The binder covers a patch of strands, loops and helix on an SRPBCC family protein from Dermacoccus, a surface where aromatic and aliphatic side chains lie among charged ones. It is a minibinder of 78 residues. All structures and outcomes described here come from computation, and none has been measured in an experiment.

Target sequence: MTTNSDALSEGRIRMDASCARVLDVVLDLPAYPQWSKDVARAVVLSRTPSGDVDQAQLTFASGPFKDVVTLAYTVARRADRARVAWQLVEAQHIEAMQGHYDLRADGDATDVAYALHARPGFPLHTALRRKVETQIITAALDALKAQAEAPDLDHGGANATA

Starting binder: PNIEDLPPRKREQLKYLYRLIIKILNDESFEDADDDYYGGSFMGVFIIMAAHFEPLKDEFGVYDDEEILEFLDYYFSN

Folding the sequences together gives this model.
């Protein structure tokens, strides 16, 4: 049994969308404000030579409170699975933030696991922190599921409005 | 330093933090909180906590969430 404070909180959900579709939604960071309540803005800062996101800046907001967070990403793909991991580079208030999506194809559907550790810049009892992390994970998975399962009206990949 | 010496906006922010902590401890849904507590983003909970706990630590000597809850409960439980 692993119950230390460094363990990630985890959640799982099945999405009736292909693994490729789910991965596209996960990696389309600039579109996050359209479907994720947590993200007010997202900008890709850099990409690897292969074109994958390397660093991104996300603005998390709740009312008048916000944190502008820089995350470093690692993307790994195999034929029937993918992993998108991130960790904190810098933030104004959040002291640690790391996590990952694991995607596994299951026929025409996808099994998605999401793991998160997020720590504010002060001591927080493990039980309270894990309750907040669990709610973040549940909301994120529900929103991703809704977005990934939505009819594809040419939203595959971001279409810039210009 | 006394919490009542803080600007009114700071006091309201701490009262909001107290309400969030109580909801979390009671396993209450945030769906209705969106209307009552601005935004209702779950990641926002950490941002609100982080923004408010630094002054509690530095000005009032409050160092962990049990001390924070006791401190806020003393001022806002009524």
């Amino acid at each position: 049994m692993t119950t230390n404070s460094d363990a990630l909180s985890e959640g799982r959900i099945r999405m009736d969308a292909s693994c490729a579709r789910v991965l596209d939604v996960v990696l389309d960071l600039p579109a996050y404000p359209q479907w994720s309540k947590d993200v007010a803005r997202a900008v890709v800062l850099s990409r690897t030579p292969s074109g994958d996101v390397d660093q991104a800046q996300l603005t998390f907001a709740s009312g008048p409170f916000k944190d502008v967070v820089t995350l470093a990403y690692t993307v790994a793909r195999r034929a029937d699975r993918a992993r998108v991991a991130w960790q904190l580079v810098e933030a104004q208030h959040i002291e640690a933030m790391q996590g990952h999506y694991d995607l596994r194809a299951d026929g025409d559907a996808t099994d998605v696991a999401y793991a998160l550790h997020a720590r504010p810049g002060f001591p927080l009892h493990t039980a309270l922190r894990r309750k907040v992390e669990t709610q973040i994970i549940t909301a994120a998975l529900d929103a991703l599921k809704a977005q990934a399962e939505a009819p594809d009206l040419d939203h595959g990949g971001a279409n810039a409005t210009a | 330093p006394n919490i009542e010496d803080l600007p009114p906006r700071k006091r309201e922010q701490l009262k909001y933090l107290y309400r969030l902590i109580i909801k979390i401890l009671n396993d209450e849904s945030f769906e209705d909180a969106d209307d009552d507590y601005y935004g209702g983003s779950f990641m926002g909970v950490f941002i609100i906590m982080a923004a408010h706990f630094e002054p509690l630590k530095d000005e009032f000597g409050v160092y962990d969430d049990e001390e924070i809850l006791e401190f806020l409960d003393y001022y806002f439980s009524n």

Each step makes one or more swaps in the current lead, meaning the best binder so far. At first this is the starting design, which cannot be placed on the target with confidence.

Step 1 tries G39P in a binder loop, and computed binding stays about level. Proline restricts a backbone that glycine leaves flexible, but the binder's placement remains uncertain and the swap is dropped.

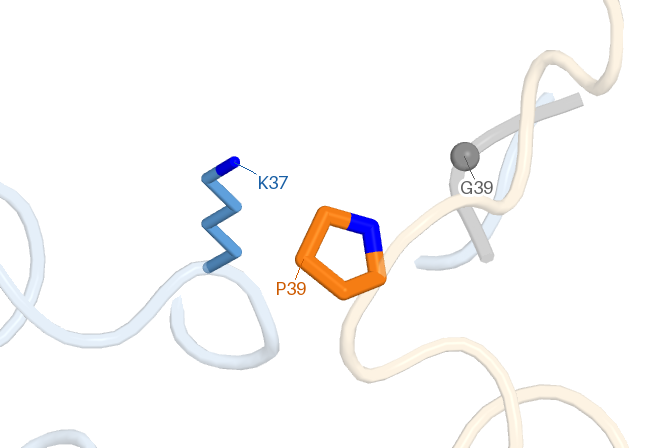
G39P near target Lys37, with the old binder laid onto the new pose; close-ups show old side chains in gray, new ones in orange and target residues in blue. The close-ups each come from a single predicted structure, whose polar contacts are dashed; the discussion ignores those that don't recur across predictions.

Step 2 combines Q13F, G39A, V45G and M49I, a set predicted to be harmless but no help. These alter helix 1, the loop and helix 2 without producing a reliable interface, and none is kept.

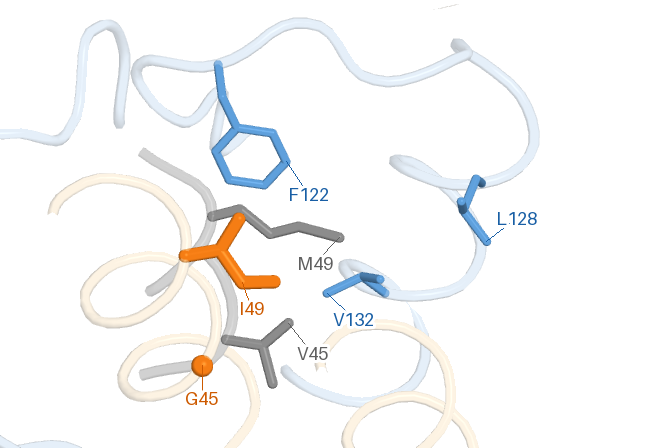
M49I and V45G with target Phe122, Leu128 and Val132.

Step 3, F42M, is about even with the current lead by the score. A flexible chain replaces an aromatic ring in helix 2, with no dependable contacts on either side of the change. The starting design stays.

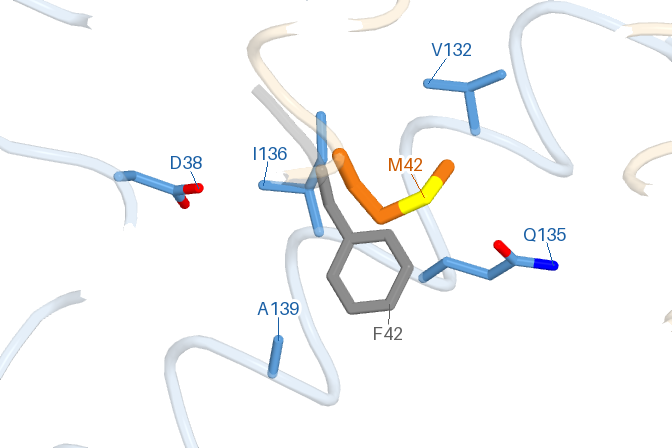
F42M with target Asp38, Val132, Gln135, Ile136 and Ala139.

In step 4, Y16F, F30Y, F46E and I47Y send computed binding down. Putting a charge into a hydrophobic stretch of helix 2 may be costly, but neither design has a trustworthy pose to explain the loss.

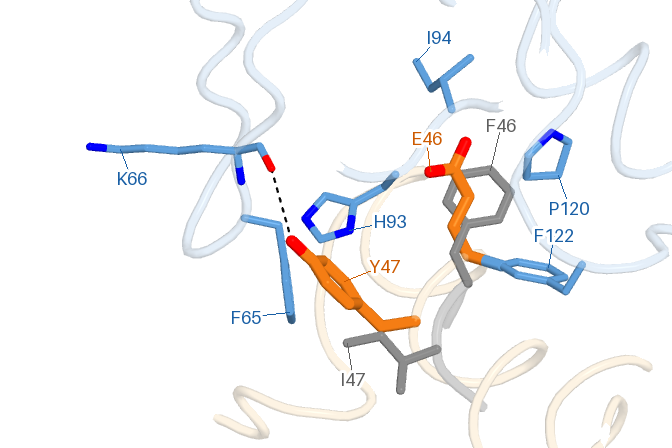
F46E and I47Y with target Phe65, His93, Ile94 and Pro120, the old binder laid onto the new pose.

Step 5 makes I48A in helix 2, and computed binding goes up. The binder now has a credible placement, with its Ala48 against target Phe65. The branched isoleucine may have held the helix away from that ring, whereas a methyl group lets it approach. This design becomes the current lead.

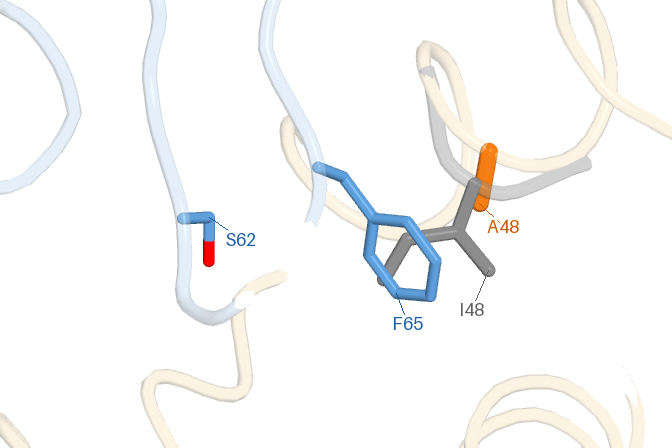
I48A with target Ser62 and Phe65.

Step 6 brings G40S, I47L, A50S and A51H, together predicted to be helpful. Binder Ser40 keeps the loop's backbone hydrogen bond to target Lys37 and adds backbone and side-chain bonds to target Ser62. In helix 2, Leu47 still meets the target's Phe60, Phe65 and Lys66, but trades Asp67 for Ala61 and Ile94, more natural company for a hydrocarbon.

Binder Ser50 exchanges alanine's packing against target His93 and Pro120 for a hydrogen bond to the Gly121 backbone, while position 51 shifts from target His93 to Phe65. Helix 1 also gains contact with target Phe122 and Lys131, though binder Phe42 leaves target Ile136. The credit cannot be divided, and all four swaps are carried forward.

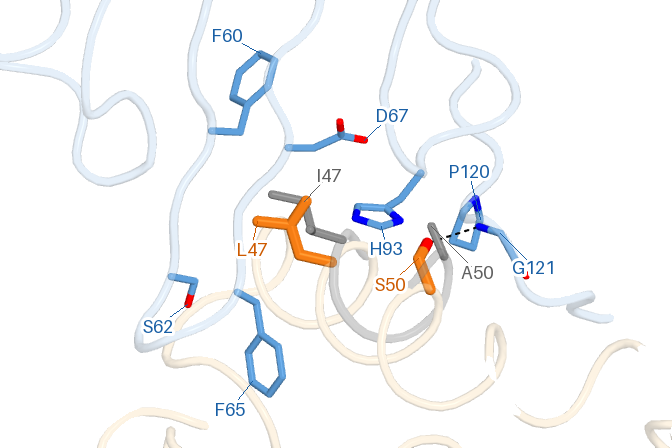
I47L and A50S with target Phe60, Phe65, Asp67, His93, Pro120 and Gly121.

With G44D, S50L and F53W, all in helix 2, step 7 is far inferior by the score. In the current lead, Gly44 grazes target Ser62, Ser50 bonds to target Gly121, and Phe53 rests on target Phe122 and Pro123. The variant can no longer be placed reliably. Each new residue is larger, so crowding is plausible, and leucine also lacks serine's hydroxyl.

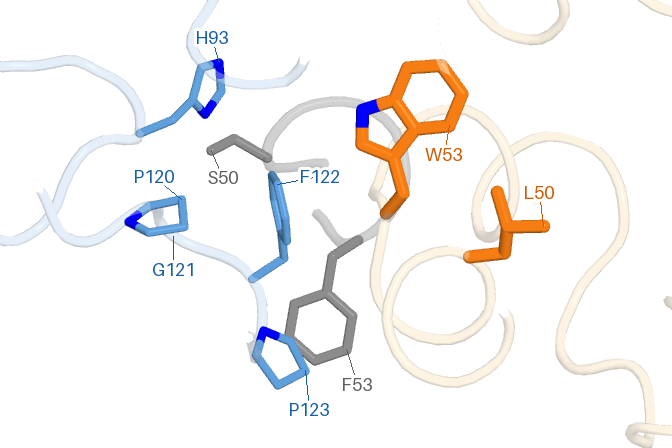
F53W and S50L with target His93, Pro120, Gly121, Phe122 and Pro123.

Step 8 introduces L25E, G39P and F46I, and computed binding goes up sharply. In helix 2, Ile46 retains the target's Pro120 and Val132, releases Ala118 and Ile136, and picks up Ile94. A compact aliphatic group may fit this hydrophobic spot better than a ring. Glu25 in helix 1 keeps leucine's packing against target Leu128 and its backbone bond to Lys131, while binder Pro39 only brushes target Ser62.

Elsewhere, binder Ser50 gains target His93. Hydrogen bonds from binder Ser40 to target Ser62 and from binder Ile24 to target Lys131 disappear, so they seem dispensable. All three swaps enter the current lead, their separate contributions unknown.

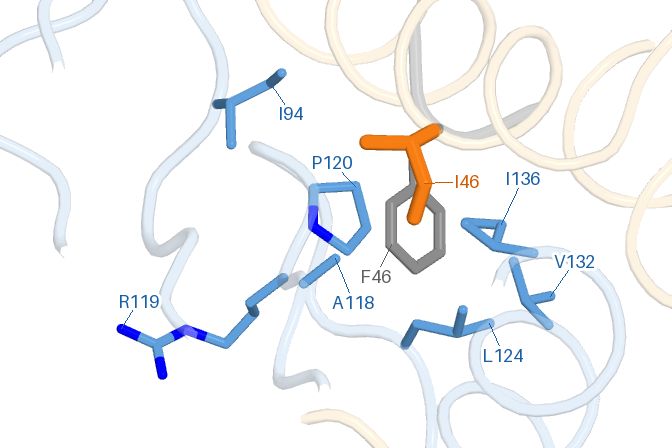
F46I with target Ile94, Ala118, Pro120, Val132 and Ile136.

Step 9, made of R9E, D36G and Y75D, is predicted to be harmful. None of the original residues, in helix 1, a loop and helix 3, holds a lasting contact, and the new Gly36 merely skims target Pro64. Yet the binder's Ser41, Asp65 and Ile68 lose packing against target Lys37, His125 and Phe122 respectively, while binder Leu72 gains Phe122. The effect may be indirect, through the binder's fold or its added negative charge.

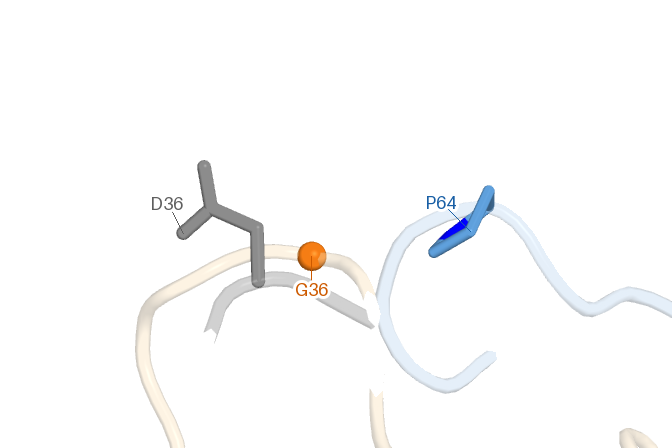
D36G with target Pro64.

Step 10 tests F42A alone, and computed binding falls steeply. At the start of helix 2, Phe42 lies against target Val132 and Gln135, whereas alanine reaches only Gln135. Binder Val45 picks up Val132, but binder Ser41 slips off target Lys37. The ring probably covers the target helix in a way that a methyl group cannot.

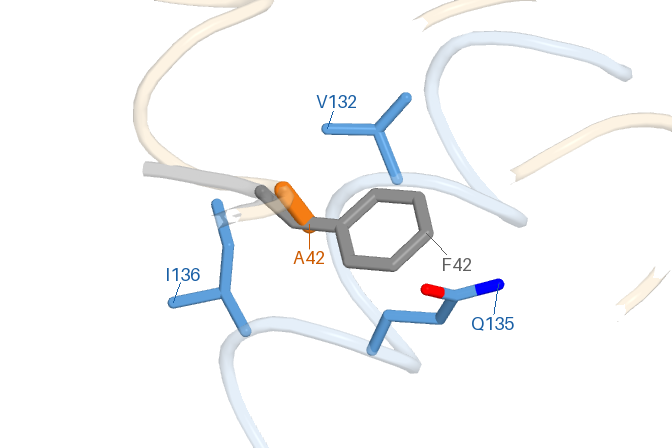
F42A with target Val132, Gln135 and Ile136.

In step 11, I46Y, S50T, F53I and D65T are predicted to be very harmful. Binder Tyr46 gains hydrogen bonds to the target backbone at Ala118 and Arg119 but leaves Ile94. Binder Thr50 loses the bond to target Gly121, Ile53 loses target Pro123, and Thr65 bonds to the Pro123 backbone while trading target His125 for Leu124. Helix 1 also comes off target Phe122. The new hydrogen bonds apparently fail to repay these losses, though no single swap can be blamed.

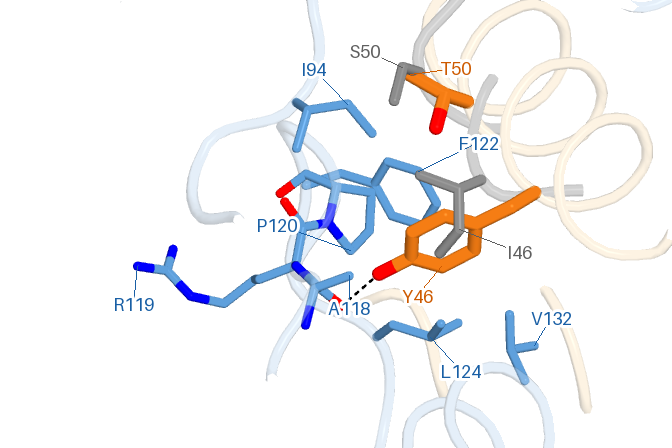
I46Y and S50T with target Ile94, Ala118, Arg119, Pro120 and Val132.

Step 12, F53A in helix 2, leaves the design much inferior by the score. Phenylalanine spans target Phe122 and Pro123, but alanine touches only the former, and binder Met49 loses its own contact with Phe122. New contacts elsewhere do not compensate. Aromatic rings sit well against both phenylalanine and proline, which likely explains the value of one here.

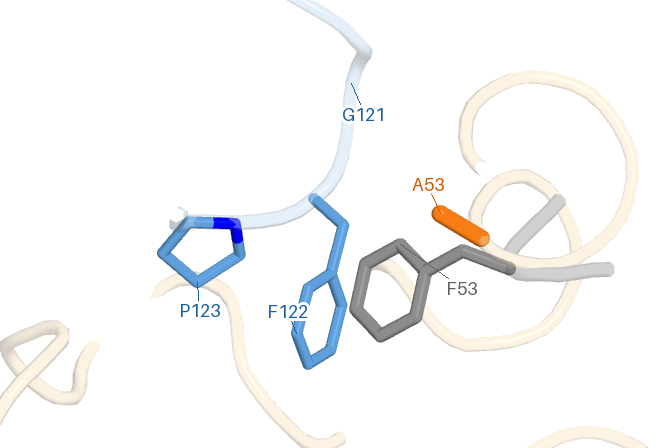
F53A with target Gly121, Phe122 and Pro123.

Step 13 makes I68L in helix 3, and computed binding goes down a long way. Isoleucine touches target Phe122 and Pro123, while leucine keeps only Phe122. Binder Met43 also loses target Met97, although binder Ser40 regains its bonds to target Ser62. Since the two side chains are the same size, the position of the branch appears to matter.

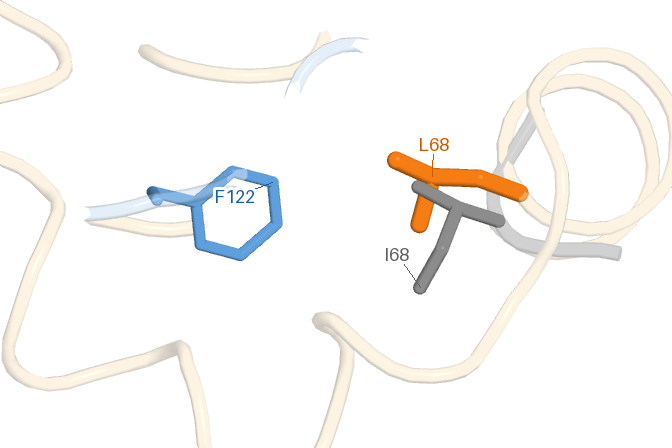
I68L with target Phe122, the old binder laid onto the new pose.

L47W, in step 14, is predicted to be strongly harmful. Of leucine's target partners, tryptophan keeps Phe60 and gives up Ala61, Phe65, Lys66 and Ile94, instead meeting His93 and hydrogen bonding to Asp67. Nearby, binder Met43 loses target Asp38 and Phe60. The indole seems too bulky for the space that leucine fills against the strands.

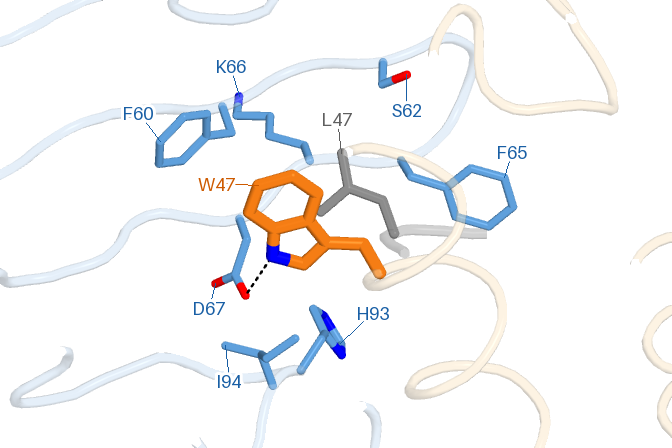
L47W with target Phe60, Phe65, Lys66, Asp67, His93 and Ile94.

Step 15 joins D36G, M49L and K57I, and computed binding drops heavily. Of the three original residues, only Met49 in helix 2 is well engaged, lying among target Pro120, Phe122 and Leu124. Binder Lys57 hardly reaches target Glu95 and Gly121, and binder Asp36 has no stable partner. Leucine may fit less well than pliable methionine, but the new placement is too uncertain to reveal the cause.

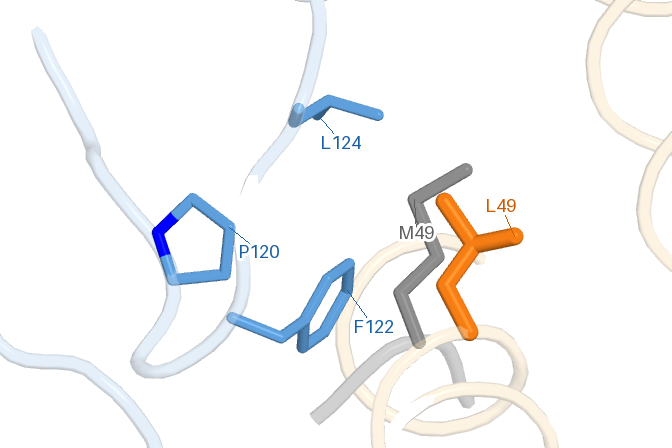
M49L with target Pro120, Phe122 and Leu124.

Step 16 puts S41H in the loop before helix 2 and is markedly inferior by the score. Like serine, histidine touches target Lys37 and hydrogen bonds to Asp38, and it adds bonds to the target backbone at Lys37 and Ala61. Binder Ser40 switches its backbone bond from target Lys37 to Ser62. These richer contacts do not readily explain the decline.

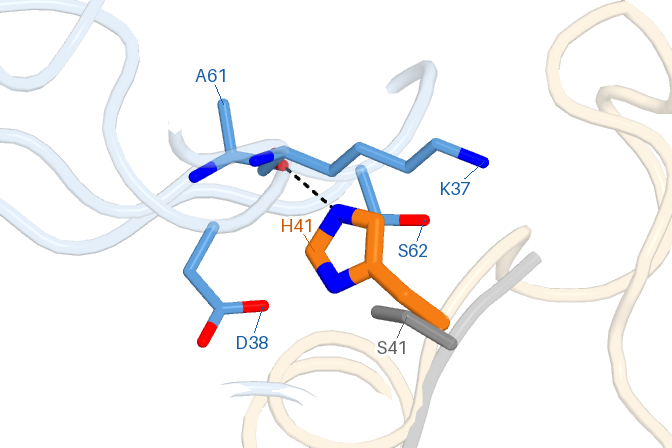
S41H with target Lys37, Asp38, Ala61 and Ser62.

In step 17, F42Y, L47I and F53H take computed binding far down. Binder Tyr42 keeps phenylalanine's partners, Ile47 trades target Ala61 for Asp67, and His53 holds target Phe122 and Pro123 while bonding to the Gly121 backbone. Contacts with target Lys37, Met97 and His125 are lost elsewhere. More polar rings may be costly to bury, but their effect cannot be separated from the altered branching at 47.

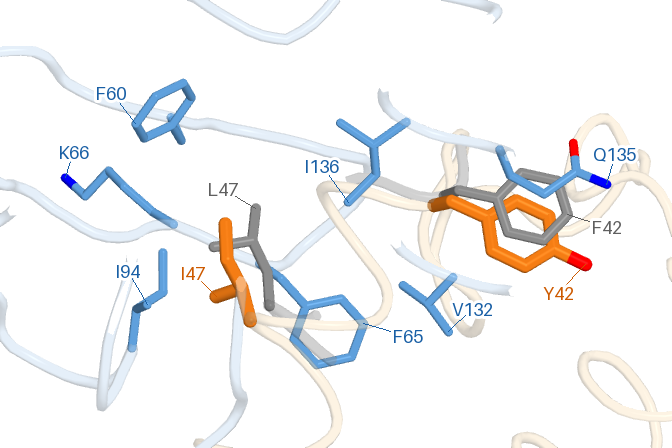
L47I and F42Y with target Phe60, Phe65, Ile94, Val132 and Gln135.

Step 18 groups F42A, L47I, H51E and I68L, a combination predicted to be severely harmful. Binder Glu51 keeps target His93 but loses histidine's contact with Phe65 and its bond to the Lys66 backbone. Binder Ile47 gives up target Ala61 and Ile94 for Asp67, Leu68 misses target Pro123, and helix 1 loses target Phe122. Binder Ala42 does reach both target Val132 and Gln135 this time. F42A and I68L each lower computed binding on their own, so the cost of the other two swaps remains open.

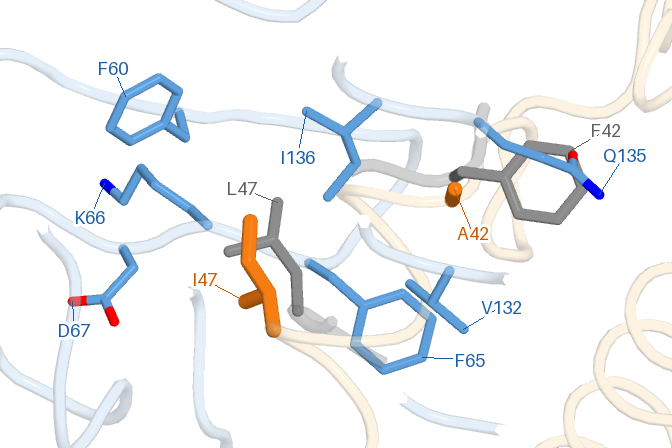
L47I and F42A with target Phe60, Phe65, Asp67, Val132 and Gln135.

The best design overall is the one from step 8, which carries L25E, G39P, G40S, F46I, I47L, I48A, A50S and A51H. It is far superior to the start by the score, and its interface is predicted with confidence.

Final binder: PNIEDLPPRKREQLKYLYRLIIKIENDESFEDADDDYYPSSFMGVILAMSHHFEPLKDEFGVYDDEEILEFLDYYFSN

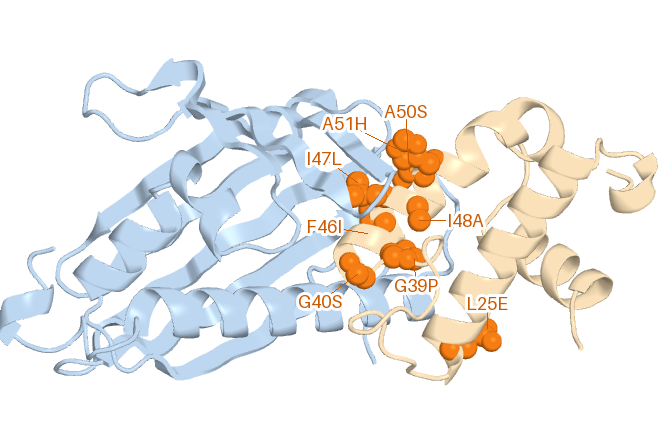
The whole final complex, with the target in pale blue, the binder in pale orange and side chains that differ from the start as orange spheres.

The predictions favor a binder whose helix 2 carries the interface with closely fitted hydrophobic side chains. Single swaps support a small alanine at 48 against target Phe65, leucine at 47 beside target Phe60 and Ile94, and phenylalanine at 42 on target Val132 and Gln135. They also support phenylalanine at 53 and, from helix 3, isoleucine at 68, both on target Phe122 and Pro123, as well as a small serine at 41 by target Lys37 and Asp38.

Grouped swaps point less firmly to isoleucine at 46 and methionine at 49 around target Pro120, with serine at 50 and histidine at 51 bonding to the target backbone. The changes to avoid, on these predictions, are added bulk at binder positions 41, 47 or 48, trimming the rings at 42 or 53, shifting the branch at 68, and giving up hydrophobic fit for extra hydrogen bonds.